The target was the DUF2200 domain-containing protein from Bullifex.

Target sequence: MDMEKLFNFKLSKIYPLLVAKAQKKNRSEEEVIACIIWLTGYDEEKIKNILLSDITYKDFFVNAPCMNEKRYLVKGSICGIKIEAIEDPIYKDIRILDKLIDDLAKGKSLEKLLP

Starting antibody Fv, numbered sequentially along each chain: VH: DVQLQESGPSLVKPSQTLSLTCSVTGDTKLVKVLSWIRKFPGNRLEYMGFVNQFDVTFYNPSLKSRISITRDTSKNQYYLDLNSVTTEDTATYYCANKSLDYWGQGTLVTVSA VL: DIVLTQSPATLSVTPGNSVSLSCRASQSVYKQLHWYQQKSHESPRLLIKYAKKLESGIPSRFSGSGSGTDFTLSINSVETEDFGMYFCQQGLSSPFTFGGGTKLEIK

None of these binders was made or assayed, so every structure and binding effect here is a computed prediction.

The first trial, VH F50Y/F58V, was predicted to leave binding about the same. In CDR-H2, F50 had rested against target P65, which F58 only grazed. The variant docked differently, with the new tyrosine hydrogen bonding to target Q23 and the valine brushing target Q23 and N26. This arrangement offered no clear advantage, so the starting design remained the parent sequence.

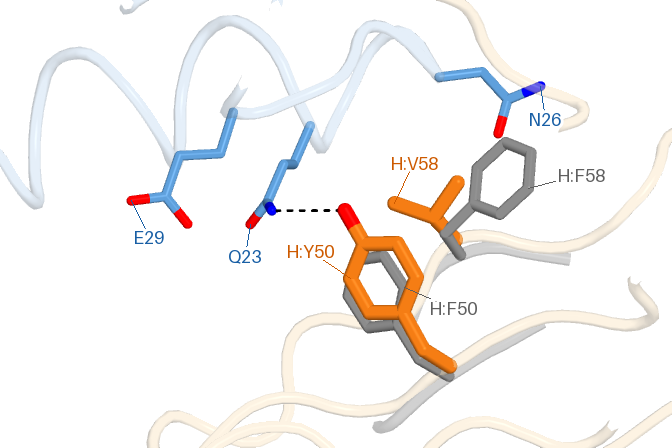
VH F50Y/F58V near target Q23, N26 and E29, with the old binder overlaid on the new pose (old side chains gray, new ones orange, target residues blue). Throughout, dashed lines are the polar contacts of just the one model drawn; the description keeps to bonds found in a majority of the models.

VH F50Y/F54Q was predicted to weaken binding severely. F54, also in CDR-H2, had lain against target I50, S53, I55 and N63, and the variant could not be placed reliably on the target. A polar glutamine is probably a poor substitute for a ring covering isoleucines, although the edit beside target P65 may have contributed. Neither edit was kept.

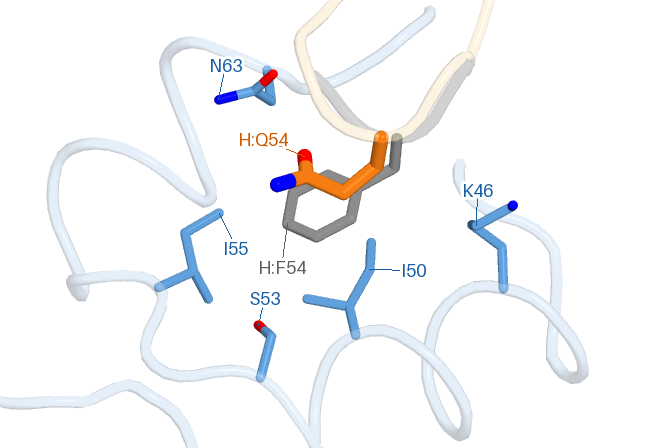
VH F54Q overlaid on the earlier pose, among target K46, I50, S53, I55 and N63.

The next trial combined VH K98R with VL Q32E and was predicted to strengthen binding. In CDR-H3, lysine had hydrogen bonded to the backbone of target V62 and A64, and arginine kept the bond to A64. In CDR-L1, glutamate preserved the glutamine's hydrogen bond to target Y72, packed against that ring and added a salt bridge to target R71, while VL L92 lost its backbone hydrogen bond to R71. The new charge pair is a plausible source of the gain, but neither edit was tried alone. Both entered the parent sequence.

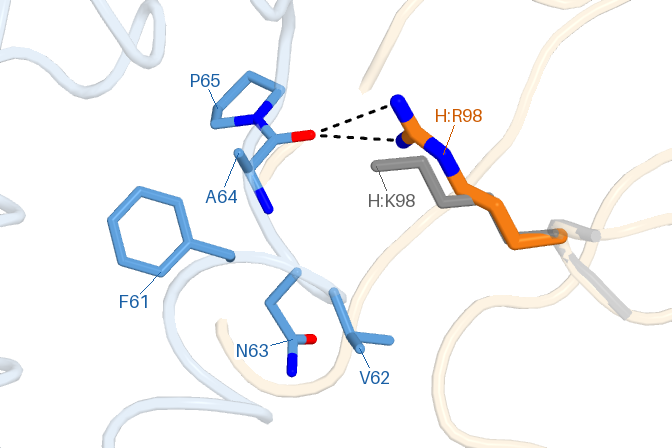
VH K98R beside the target stretch from F61 to P65.

With VH K32I/R98K, predicted binding hardly moved. Isoleucine in CDR-H1 gave up the salt bridge to target D59 but packed against D59 and V62, and the restored lysine at VH 98 bonded to the backbone of target V62 and A64. Extra packing may have offset the lost charge pair, and either long, basic side chain seemed able to serve the backbone carbonyls. The parent sequence stayed as it was.

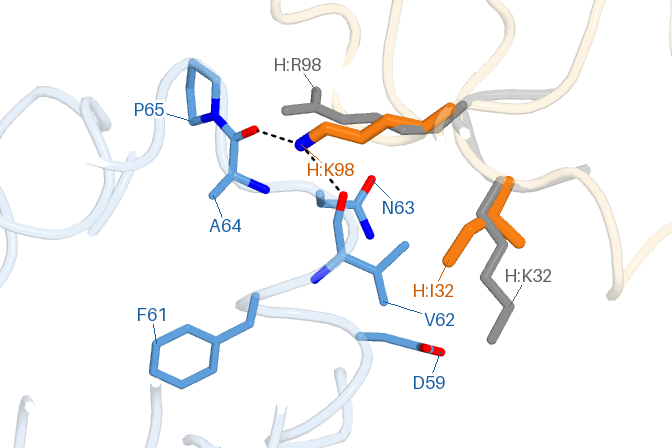
VH K32I/R98K with target D59 and F61 through P65.

VL E32M/S94P was predicted to weaken binding sharply. No dependable complex emerged, which left only the old contacts to reason from. Methionine could not reproduce the glutamate's salt bridge to target R71 and would be a poor hydrogen bond partner for target Y72. S94, in CDR-L3, had no consistent contact to lose, though proline can reshape a loop. The pair was discarded.

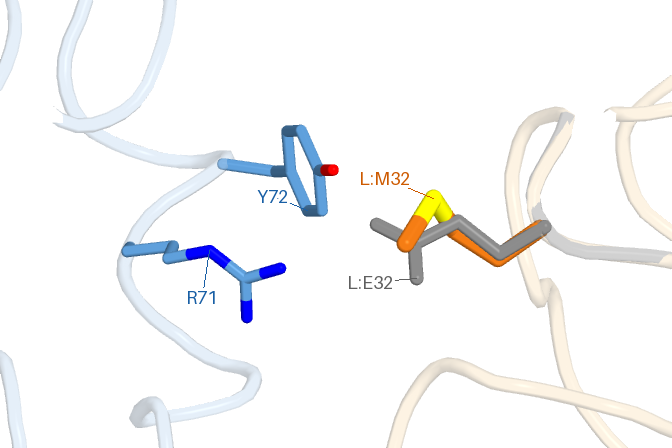
VL E32M superimposed on the earlier pose, next to target R71 and Y72.

Pairing VH F54G with VL L92V was also predicted to weaken binding greatly, and left the docking uncertain. Glycine removed the ring that had covered target I50, I55 and N63, and may have loosened the backbone that hydrogen bonded to target K46. In CDR-L3, valine shortened a side chain that had leaned on target E69 and Y72. Either loss could have been responsible, and both edits were dropped.

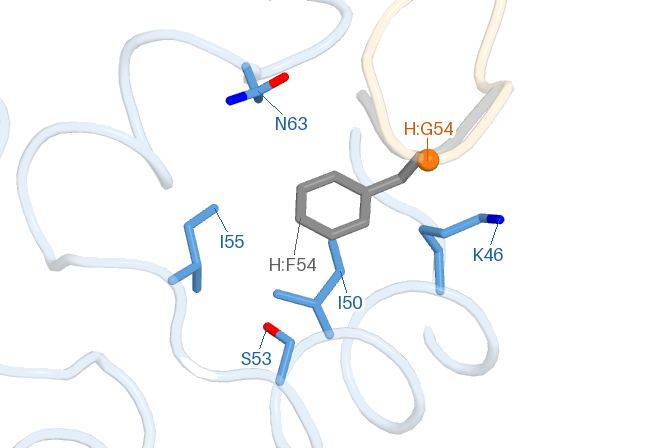
VH F54G placed on the earlier pose, with target K46, I50, S53, I55 and N63.

Much weaker binding was predicted for VH N52F/F54L, which was set aside. N52 had packed against target N63 and hydrogen bonded to its backbone, a bond that a bulky phenylalanine side chain cannot make. Leucine kept VH 54 hydrophobic but lacked the flat face that had met target I50 and I55. The variant had no credible binding mode, and the effects of the two edits could not be separated.

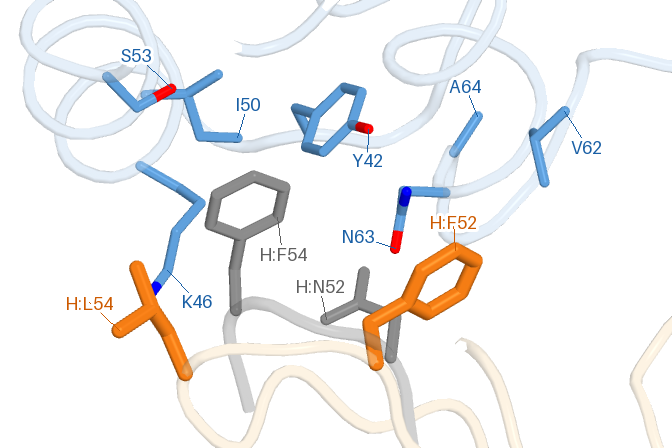
VH N52F/F54L overlaid on the earlier pose, near target Y42, K46, I50, S53 and V62 through A64.

The single edit VH V56Y was predicted to weaken binding drastically. This CDR-H2 valine had sat against target K46 and P65, and with tyrosine there the antibody found no convincing placement. The long, rigid ring probably did not fit the space that a compact branched side chain had occupied. Valine stayed in the parent sequence.

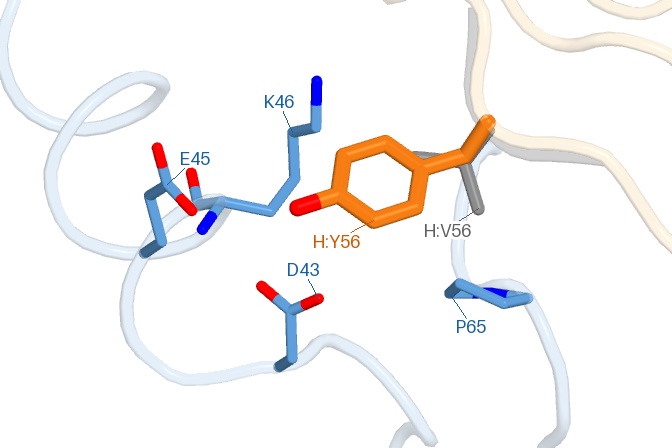
VH V56Y mapped onto the earlier pose, beside target D43, E45, K46 and P65.

VL Q27R/S94P was predicted to strengthen binding greatly. In CDR-L1, Q27 had only skimmed target E69, whereas arginine formed a salt bridge with it. Proline gave VL 94 a packing contact with target C66. Elsewhere, VH K32 gained contact with target V62, and VL S93 lost its hydrogen bond to target E69. Charge pairing and a stiffer, better packed CDR-L3 may both have helped, and both edits joined the parent sequence. Since proline was acceptable here, E32M became the likelier cause of the earlier VL E32M/S94P setback.

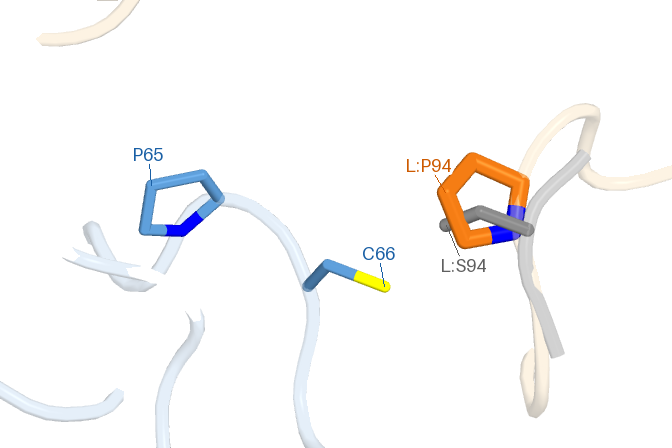
VL S94P alongside target P65 and C66.

A trial of VH R98G with VL Y30N was predicted to weaken binding substantially. In the parent sequence, R98 hydrogen bonded to the backbone of target V62 and A64, while Y30 in CDR-L1 lay against target Y72. Glycine has no side chain to reach that backbone, and asparagine offers far less packing surface than an aromatic ring. That may be why no reliable complex was obtained, and neither edit was retained.

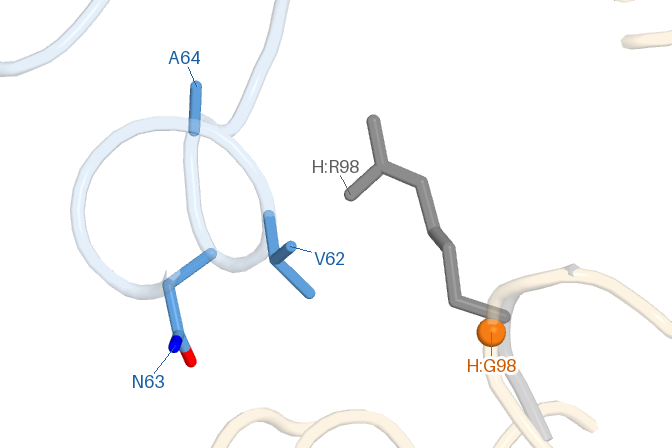
VH R98G superimposed on the earlier pose, facing target V62, N63 and A64.

On its own, VH F54I was predicted to weaken binding by a wide margin. Isoleucine still touched target I50 and picked up Y42, but it lost target S53, I55 and N63 and the backbone hydrogen bond to K46. The effect spread, as VH V33 came away from target N63, VH F50 from target P65, and VH R98 from the target V62 backbone. Hydrophobicity alone was apparently not enough, and the ring's shape seemed to help seat the surrounding loops. Phenylalanine was kept.

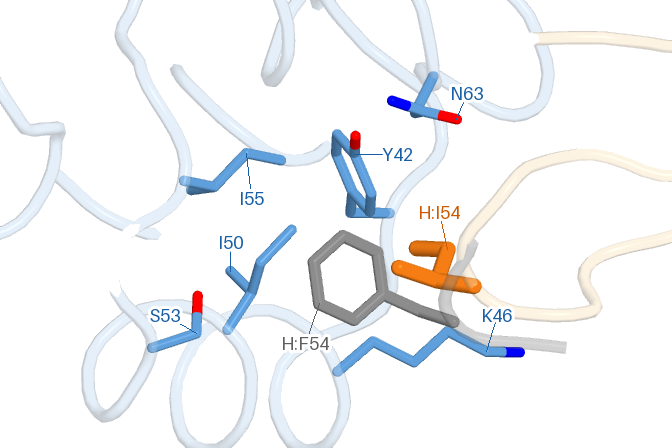
VH F54I among target Y42, K46, I50, S53, I55 and N63.

For VL Y30W/L92S, the prediction was far weaker binding. Both original side chains had packed against target Y72, with L92 also meeting target E69. Tryptophan may have crowded this patch while serine left it underfilled, but there was no trustworthy model of the complex to check that against. The parent sequence was unchanged.

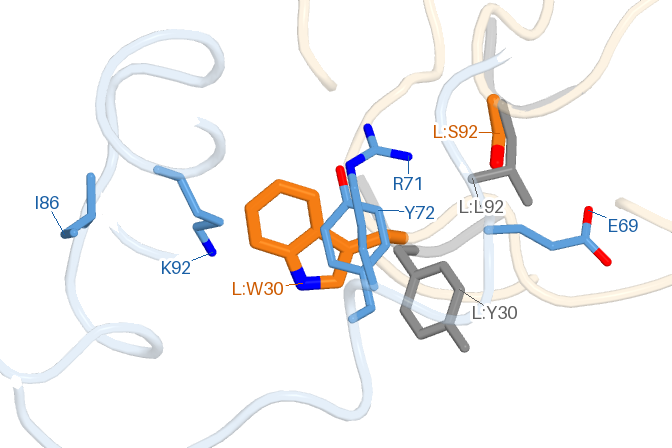
VL Y30W/L92S placed on the earlier pose, with target E69, R71, Y72, I86 and K92.

VH R98V together with VL Y50M was predicted to weaken binding heavily, and the binding mode was unresolved. A valine side chain cannot donate the hydrogen bonds that arginine had made to the target backbone at V62 and A64. In CDR-L2, flexible methionine replaced a ring that had rested on target P89, and aromatic rings generally pair well with proline. Either change could have mattered, and neither was carried forward.

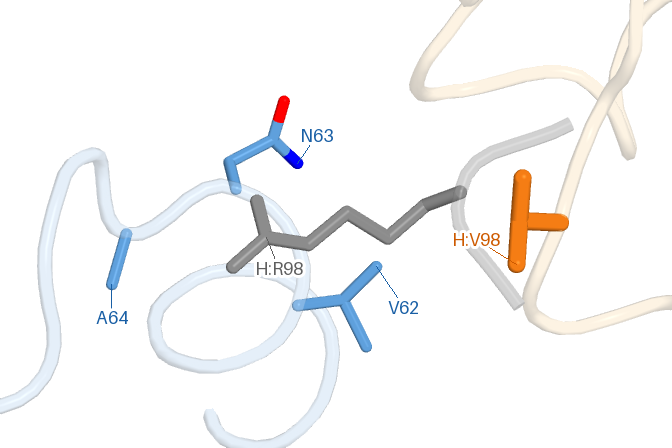
VH R98V overlaid on the earlier pose, near target V62, N63 and A64.

VH V56I was predicted to strengthen binding. Isoleucine maintained the valine's contacts with target K46 and P65 and also reached target Y42. With no accompanying edit, the gain belonged to this position. One extra carbon probably filled spare room while preserving the branched shape, where tyrosine had apparently been too large. I56 became part of the parent sequence.

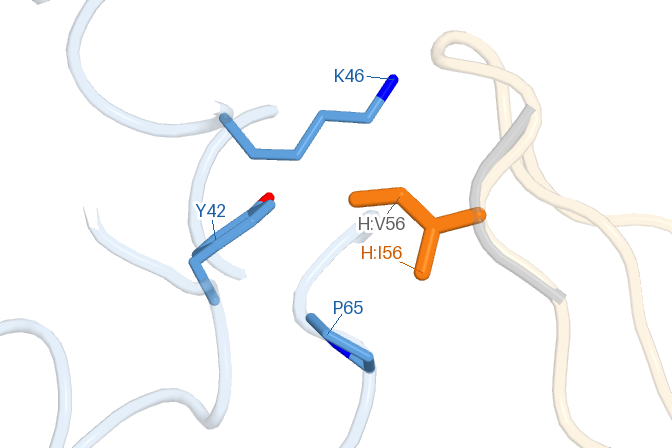
VH V56I with target Y42, K46 and P65.

Combining VH I56D with VL R27H was predicted to weaken binding. Aspartate formed a salt bridge with target K46 and still touched P65, but no longer reached Y42. Histidine, shorter than arginine and mostly neutral, lost the salt bridge to target E69. Hydrogen bonds returned from the VL L92 backbone to target R71 and from VL S93 to target E69, while VH R98 lost its bond to target A64. The new polar contacts apparently did not repay these losses, and the edits were rejected.

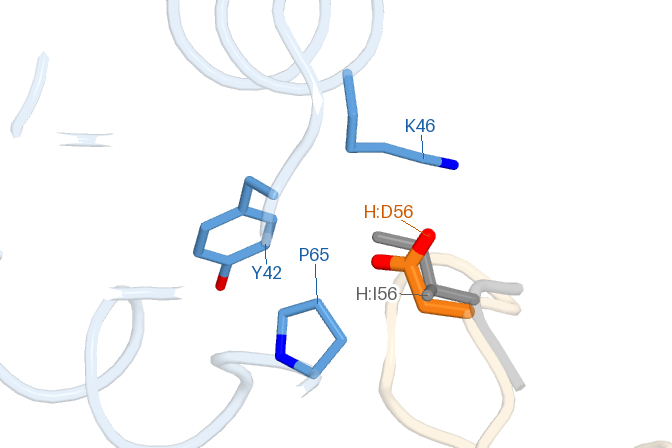
VH I56D beside target Y42, K46 and P65.

VH N52S/F54R was predicted to weaken binding severely, with no well-defined complex. Serine may have been too short to hold the target N63 backbone as asparagine had. Arginine would have brought a charge onto target I50 and I55, close to the like-charged K46. Neither explanation was tested separately, and the parent sequence was retained.

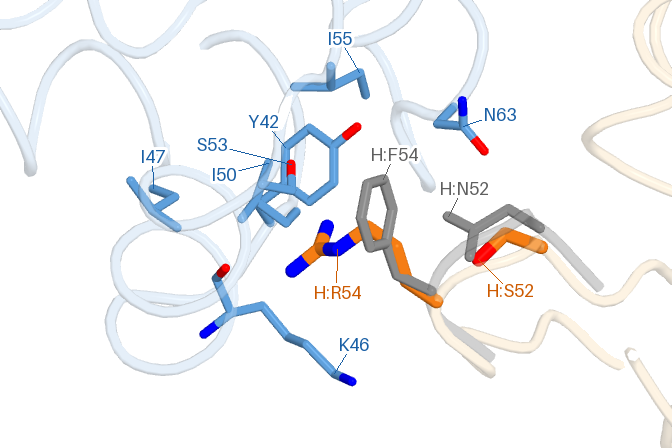
VH N52S/F54R mapped onto the earlier pose, among target Y42, K46, I47, I50, S53, I55 and N63.

The best design overall carried VH V56I/K98R and VL Q27R/Q32E/S94P. It had a confidently modelled interface and was predicted to bind much more strongly than the starting antibody.

Final design: VH: DVQLQESGPSLVKPSQTLSLTCSVTGDTKLVKVLSWIRKFPGNRLEYMGFVNQFDITFYNPSLKSRISITRDTSKNQYYLDLNSVTTEDTATYYCANRSLDYWGQGTLVTVSA VL: DIVLTQSPATLSVTPGNSVSLSCRASRSVYKELHWYQQKSHESPRLLIKYAKKLESGIPSRFSGSGSGTDFTLSINSVETEDFGMYFCQQGLSPPFTFGGGTKLEIK

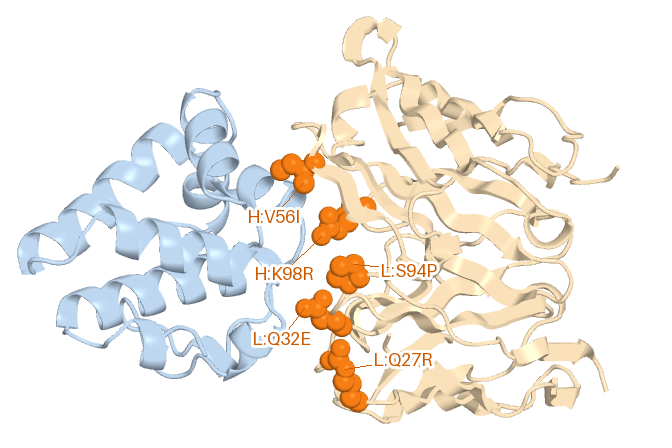
The final complex, with the target pale blue, the binder pale orange and side chains that differ from the start as orange spheres.

For this target, the predictions favored phenylalanine at VH 54 over target I50 and I55, and a medium, branched hydrophobic side chain at VH 56 against target Y42, K46 and P65. The target stretch from V62 to P65 was held by hydrogen bonds from VH N52, Q53 and a long basic residue at VH 98, with packing from VH V33 and F50. In VL, the preferred design matched charges, placing R27 against target E69 and E32 against target R71. It also packed VL Y30 and L92 on target Y72, VL Y50 on target P89, and VL P94 on target C66.

The clearest things to avoid were trading the VH 54 ring for isoleucine and enlarging VH 56 to tyrosine, and every other variant lacking VH F54 also fared badly. With less certainty, because the edits came in pairs, the predictions argued against removing the charge at VL 27, VL 32 or VH 98, or replacing VH N52 or VL Y30, Y50 and L92.